# Nanobody mutations against an ABM domain-containing protein

The target is an ABM domain-containing protein from Oscillospiraceae, possibly a single domain of it. The binder is a nanobody.

Target sequence: MLLLSVKYTARPGGGEKFVREITDSGILDAVRAEDGCISYDYYFSAESPDTVLLIEKWASPEQQEAHIQSAHMAELMNIKEKYILNTAVEKVVL

Starting nanobody: DVQLQASGGGSVQAGGSLRLSCVASQNINDNDLVGWYRQVPGSQRERVALIYNDFTSYAGSVEGRFTISRDNAKNSIYLQMNNLKPEDSAVYYCRAIIPRVYWGQGTQVTVSS

Predicted starting complex, target first:
């Protein structure tokens, strides 16, 4: 099992817009329906809504790799470019 | 560049049915996120139905009445709309992510009470 912690630093006012656009586009629903997706959840920092945490769980590294290659993830990267200044990823095999 | 051509709209009495079609100018695969949105003037577009592989999702207001499907051999996406209500009146847009977002020009659905 693979767990990812993805920390986004958004432009001022961009954190909520980023998550809202991913949700409204249906990309979040599609990711959660991907084979091997156990969970995929966004959180906002208590100190700042422009600090966004994403926690992902995948059944295998291969399924997470297939996720990265999907068409809807390519569109997510376009959305990310509009709002996100920095991304920090930590990966834990469970 | 991808073109999406939506059709099948029209006027119908409450309780009636319509079937919307959307034809893409490029191949659509099961792994592409595709669906239907609708818009009433003065409001934002709202999600109606999505399909991705075997996963389908519906807005609560249409669940049980609308069915999304696709035929990849015809590059087509369909929305079967049954038991239509006046609140379903809107312009219906198909949308595909391939991998960029493409929208159809819309087709008007008008449901009379």
């Amino acid at each position: 099992m693979l767990l990812l912690s993805v920390k986004y630093t958004a432009r001022p006012g961009g954190g909520e817009k980023f998550v809202r656009e991913i949700t409204d586009s249906g990309i979040l629903d599609a990711v959660r329906a991907e084979d091997g997706c156990i969970s995929y959840d966004y959180y906002f920092s208590a100190e700042s809504p422009d600090t966004v945490l994403l926690i992902e769980k995948w059944a295998s590294p291969e399924q997470q790799e297939a996720h990265i290659q999907s068409a809807h993830m390519a569109e997510l990267m376009n959305i990310k470019e509009k709002y996100i200044l920095n991304t920090a990823v930590e990966k834990v095999v469970l | 560049d991808v073109q999406l051509q939506a059709s099948g709209g029209g006027s119908v009495q409450a309780g009636g049915s319509l079937r919307l079609s959307c034809v893409a100018s490029q191949n659509i695969n099961d792994n592409d996120l595709v669906g239907w949105y609708r818009q009433v003037p003065g409001s934002q577009r709202e999600r109606v139905a999505l399909i991705y592989n075997d996963f389908t999702s519906y807005a609560g207001s249409v669940e049980g009445r609308f069915t999304i499907s696709r035929d990849n051999a015809k590059n087509s996406i369909y929305l079967q709309m049954n038991n239509l209500k006046p609140e379903d009146s809107a312009v219906y847009y198909c949308r595909a992510i391939i991998p960029r977002v493409y929208w159809g020009q819309g087709t008007q659905v008008t449901v009379s009470s």

Numbering runs sequentially along each chain and follows no antibody scheme. The site comprises helical target residues between T23 and A33 and between A71 and N78, plus loop residues G26, E34 and D35. All structures and outcomes here are computed predictions, untested by experiment.

Every mutation is in the nanobody. Each candidate is built from and compared with the template, the best design so far.

## L50→I

In CDR2, L50 rests against target G26. What does moving its branch point do?

Predicted binding is essentially unchanged, and the template stays. I50 still meets G26. Nanobody R47 takes up contact with that glycine as L33 loses it, and S57 gains a hydrogen bond to target D29. These shifts apparently balance out.

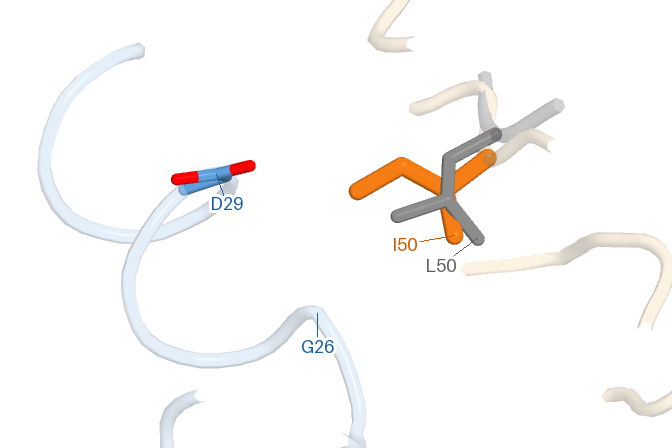
L50→I beside target G26 and D29, with the old side chain gray, the new one orange and target residues blue. In every panel, a dashed line is a polar contact in that particular model; the description keeps to bonds found in a majority of the models.

## F55→S

The ring of F55, in CDR2, lies against target D29 and A33. How does a small polar residue compare?

Serine is predicted to weaken binding and is dropped. S55 only grazes A33, so it probably leaves uncovered the helix surface that the ring shielded.

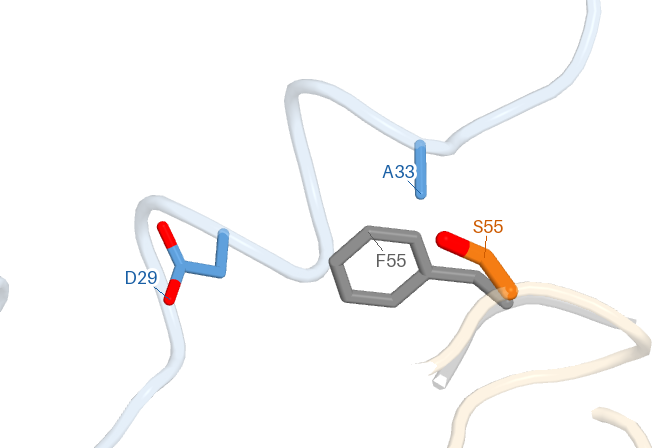
F55→S with target D29 and A33.

## R95→Y

R95, in CDR3, hydrogen-bonds to the backbone of target S25. What happens with tyrosine there?

The mutation is predicted to strengthen binding, and this candidate becomes the template. Y95 keeps the hydrogen bond and also leans against S25, plausibly adding a snug surface to a polar anchor. Nanobody I97 gains contact with target H72, while L33 loses target I27.

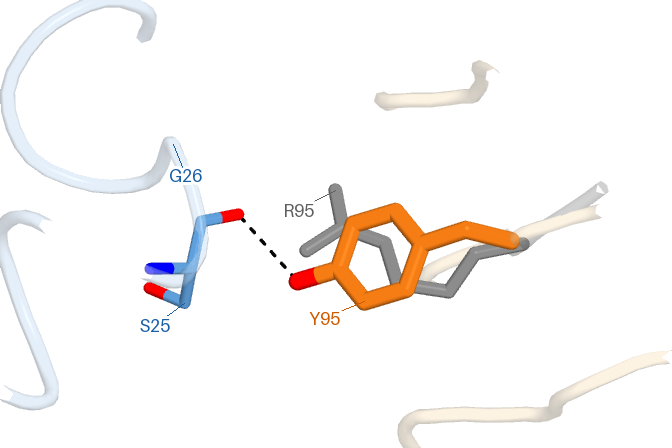
R95→Y with target S25 and G26.

## S57→K

S57, in CDR2, lightly brushes target D29. What follows from placing a positive charge here?

Binding is predicted to stay about level, so the template is retained. K57 lies along D29 and forms a salt bridge, and nanobody R47 gains a hydrogen bond to the backbone of target T23. The cost of stripping water from the charges may offset these gains.

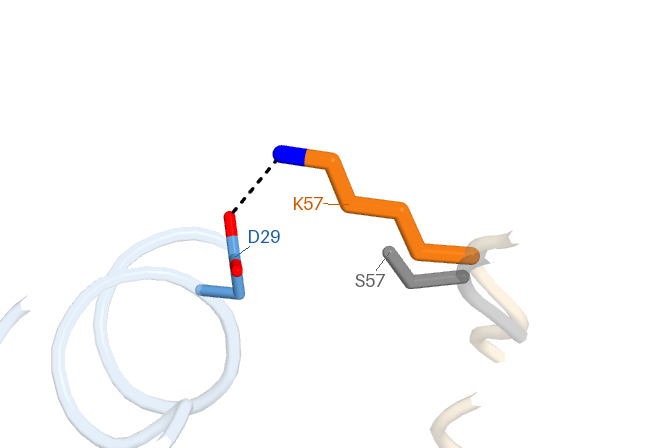
S57→K with target D29.

## D32→F/L50→I/Y52→Q/F55→R

D32, in CDR1, skims target A71, and L50 skims target S25 and G26. In CDR2, Y52 covers target A30, A33, E34 and H72, while F55 meets D29 and A33. How does the combination fare?

It is predicted to weaken binding greatly and is discarded. No reliable bound arrangement emerges. Losing both CDR2 rings is a plausible cause, but the mutations cannot be judged separately.

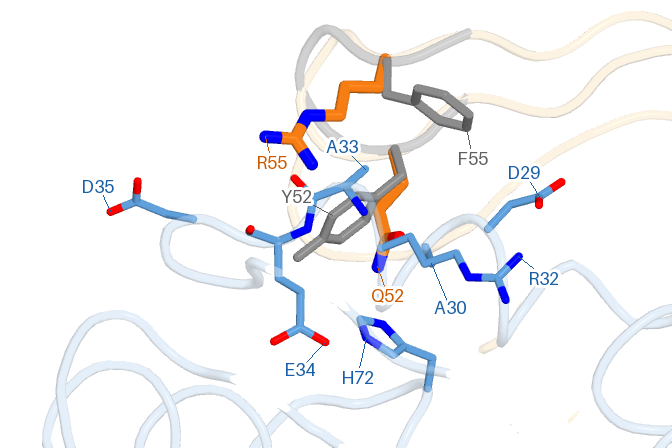
Y52→Q/F55→R overlaid on the template's pose, with target residues including D29, A30, A33, E34 and H72.

## D32→Y/Y95→D/I97→V/V101→M

D32 sits at the edge of target A71. In CDR3, Y95 holds target S25, I97 nestles against I27, H72 and E75, and V101 touches E75. What is the effect of replacing them together?

Predicted binding weakens sharply, and the template stands. The nanobody cannot be placed with confidence. Aspartate may be too short to replace Y95 and would add negative charge near an acidic site, although the other mutations could contribute.

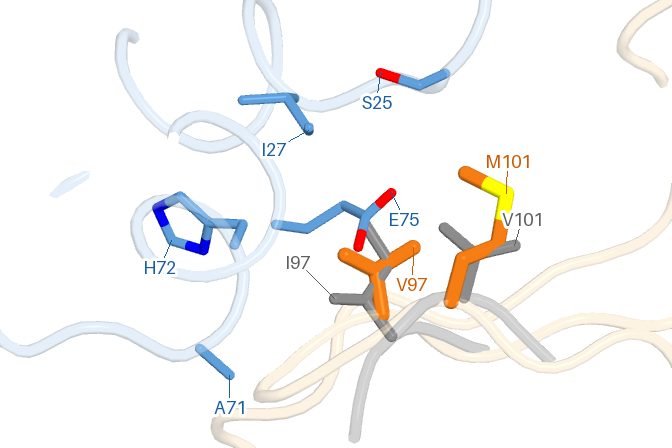
I97→V/V101→M overlaid on the template's pose, with target S25, I27, A71, H72 and E75.

## F55→L

F55 still contacts target D29 and A33. How does a nonpolar side chain without a ring perform?

Here leucine is predicted to weaken binding severely, so it is set aside. L55 keeps A33 but loses D29. That loss may matter in this template, though it does not explain why the penalty is so large.

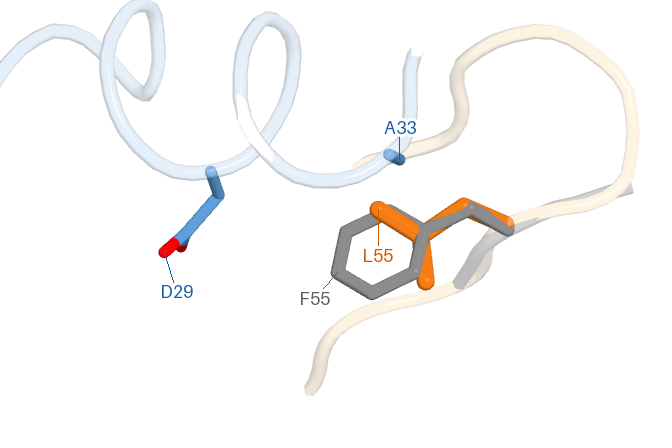
F55→L with target D29 and A33.

## L33→Y/Y95→P

L33, in CDR1, sits against target G26 and A30, and Y95 hydrogen-bonds to target S25. What do a larger residue and a rigid one do?

Together they are predicted to weaken binding drastically and are not kept. The complex has no dependable modelled geometry. Proline cannot donate a hydrogen bond, and tyrosine might crowd the target helix; either or both could be responsible.

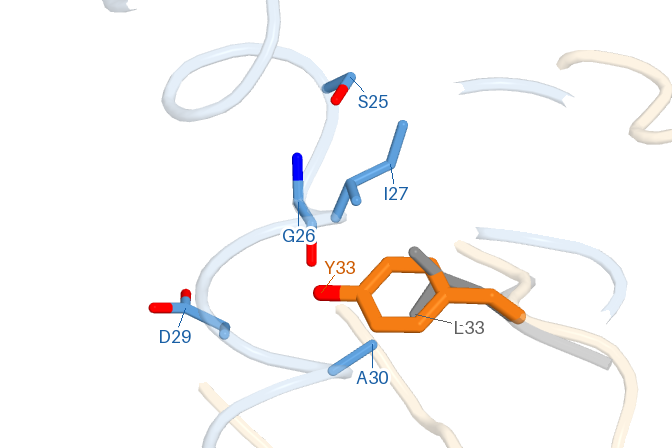
L33→Y overlaid on the template's pose, with target S25, G26, I27, D29 and A30.

## Y52→L/Y95→D/I97→F/V101→R

Y52 spans target A30, A33, E34 and H72. Y95 meets target S25, I97 meets I27, H72 and E75, and V101 also meets E75. Where does this set lead?

A large weakening of binding is predicted, leaving the template in place. Again there is no trustworthy bound structure. Arginine could in principle pair with E75, but replacing both tyrosines and enlarging I97 may disturb too much of the interface.

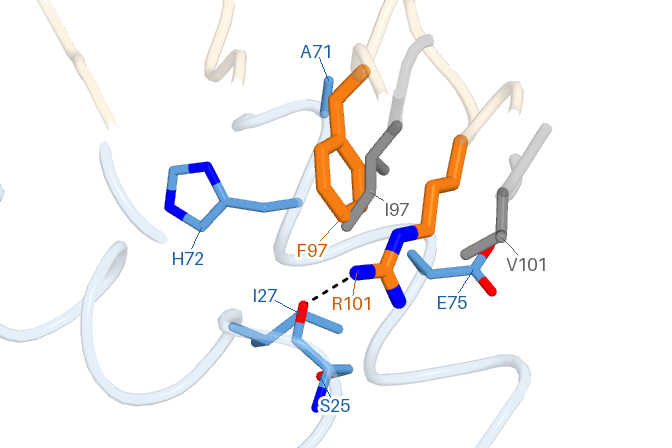
I97→F/V101→R with target S25, I27, A71, H72 and E75.

## P99→S

P99, in CDR3, rests on target A71. What comes of exchanging its ring for serine?

This is predicted to strengthen binding, and S99 enters the template. It makes only glancing contact with target A71, A74 and E75, which does not account for the gain. Perhaps a freer backbone lets the loop settle more comfortably.

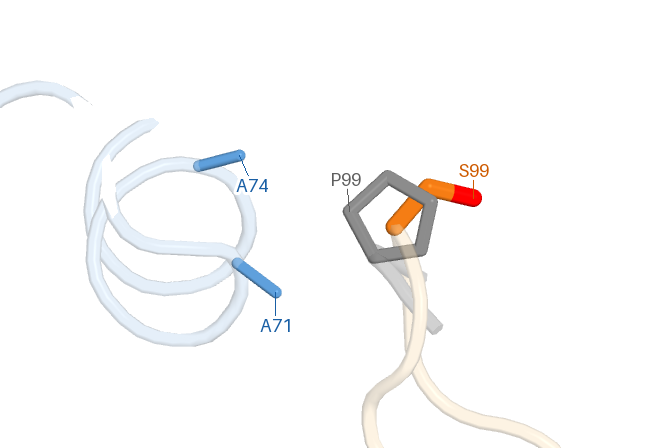
P99→S with target A71 and A74.

## F55→L/S57→K/I98→L/V101→A

F55 contacts target D29 and A33, and S57 brushes D29. In CDR3, I98 has no consistent partner, while V101 touches target E75. How do these mutations behave together?

The set is predicted to strengthen binding and is carried forward whole. L55 now reaches both D29 and A33, K57 forms its salt bridge with D29, and L98 grazes target A71. A101 stays against E75 and adds a hydrogen bond through its backbone. Nanobody R47 gains a hydrogen bond to target T23, while L33 loses target A30 and Y37 loses its bond to target S25.

No single mutation can take the credit. Leucine's changed fortunes at position 55 suggest that its surroundings matter.

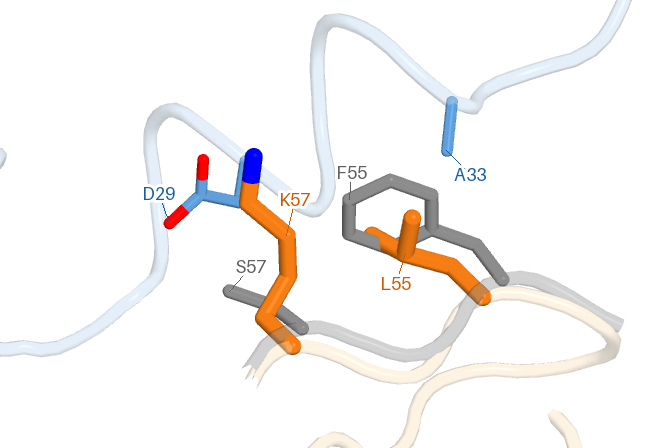
F55→L/S57→K with target D29 and A33.

## Y52→S/R100→H

Y52 now covers target A30, A33 and H72, and R100, in CDR3, skims target E75 and N78. What results from shortening both?

Binding is predicted to weaken greatly, and neither mutation is kept. S52 retains only A30, and nanobody A101 loses its hold on E75. H100 hydrogen-bonds to N78, and nanobody L33 and N53 pick up target A30 and A33, respectively. These gains apparently cannot offset the losses, though neither mutation is tested alone.

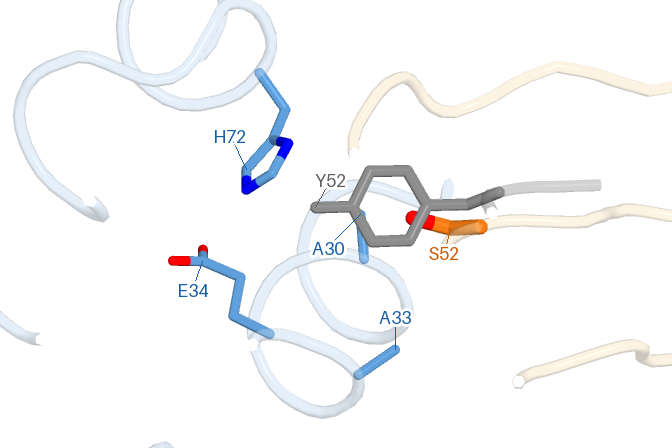
Y52→S with target A30, A33, E34 and H72.

## D32→K/L50→I/Y52→S/L55→F

D32 lightly touches target A71, and L50 does the same at target G26 and D29. Y52 lies across target A30, A33 and H72, and L55 against D29 and A33. How does this candidate compare?

Predicted binding is far weaker, so the template holds. No convincing placement is found. Every candidate that replaces Y52 fares badly, which points to its ring, but each carries other mutations too.

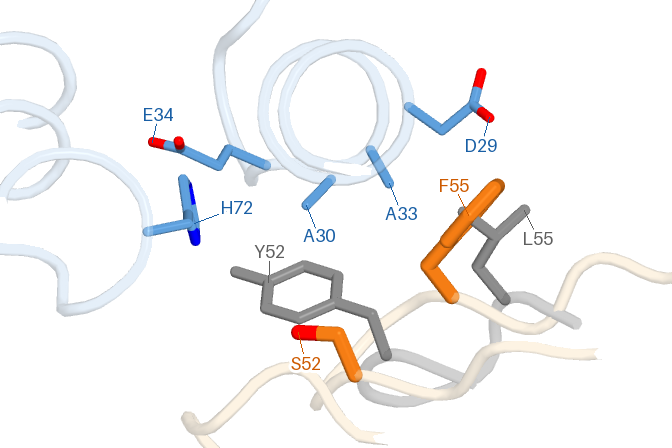
L55→F/Y52→S with target D29, A30, A33, E34 and H72.

## N53→R

N53, in CDR2, makes no lasting contact with the target. What does a long, positive side chain change?

There is little difference in predicted binding, and the template remains. R53 does reach target D35 to form a salt bridge. As with S57→K, pairing charges that water may already stabilize seems to bring little by itself.

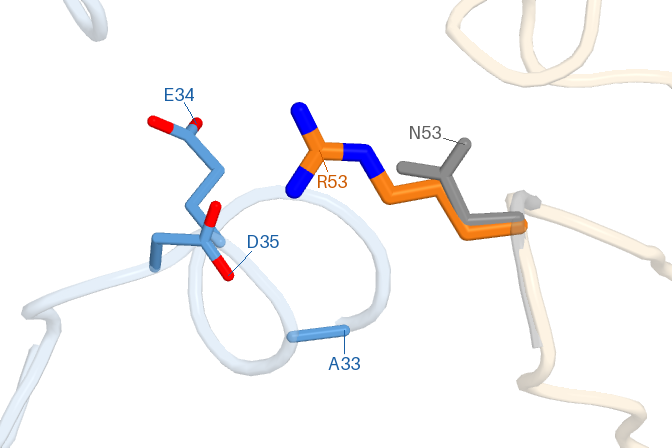
N53→R with target A33, E34 and D35.

## L98→F

L98 just brushes target A71. What is the effect of an aromatic ring here?

It is predicted to leave binding much as it is and is not adopted. F98 has no steady partner, although nanobody S99 gains a backbone-to-backbone hydrogen bond with target E75. This side chain probably lies too far from the target to matter much.

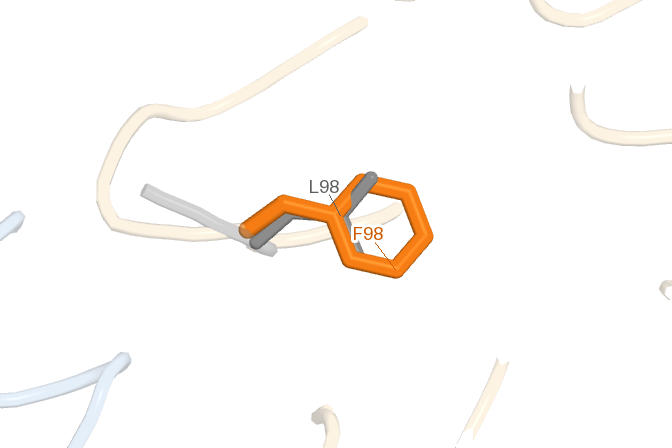
L98→F, with no target residue near enough to be drawn.

## D32→N/N53→R

D32 grazes target A71, and N53 has no regular partner. How does this pair fare?

The pair is predicted to strengthen binding and becomes the template. R53 forms its salt bridge with target D35, while N32 still only grazes A71. Since N53→R alone makes little difference, D32→N appears to tip the balance, by itself or in cooperation with R53. Contacts do not explain this, but removing a negative charge may ease the approach to an acidic surface.

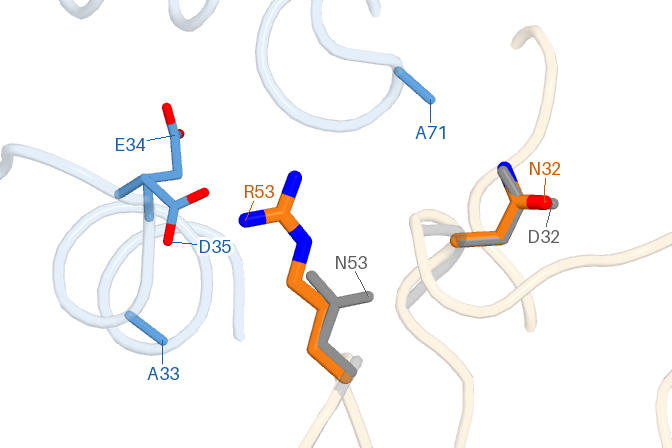
D32→N/N53→R with target A33, E34, D35 and A71.

## What the predictions favor

That last candidate is the best overall, with a confidently modelled interface and predicted binding far stronger than at the start. It carries D32→N/N53→R/F55→L/S57→K/R95→Y/I98→L/P99→S/V101→A.

Final nanobody: DVQLQASGGGSVQAGGSLRLSCVASQNINDNNLVGWYRQVPGSQRERVALIYRDLTKYAGSVEGRFTISRDNAKNSIYLQMNNLKPEDSAVYYCYAILSRAYWGQGTQVTVSS

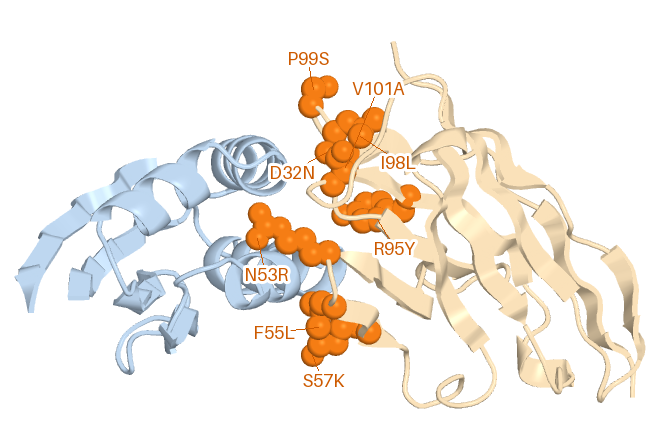
The whole final complex, with the target pale blue, the nanobody pale orange and side chains that differ from the start as orange spheres.

The predictions favor close-fitting aromatic and nonpolar side chains over the target helices. Nanobody Y52 covers target A30, A33 and H72, I97 meets I27, A71, H72 and E75, and L33 rests on G26. Position 55 appears to need enough nonpolar bulk to reach both D29 and A33, which leucine manages only in some surroundings.

Hydrogen bonds to the target backbone anchor the interface: nanobody Y95 to S25, framework Y37 to D24 and S25, and framework R47 to T23. In CDR3, serine is preferred to proline at 99, and a small residue at 101 accompanies a backbone hydrogen bond to target E75.

Positive side chains complement the acidic residues, with nanobody R47 and K57 at target D29 and R53 at D35, and neutral asparagine suits position 32 alongside R53. A new salt bridge alone, however, brings little predicted gain. The predictions argue against serine at 55 and, less directly because these mutations come in groups, against replacing Y52 or putting aspartate or proline at 95.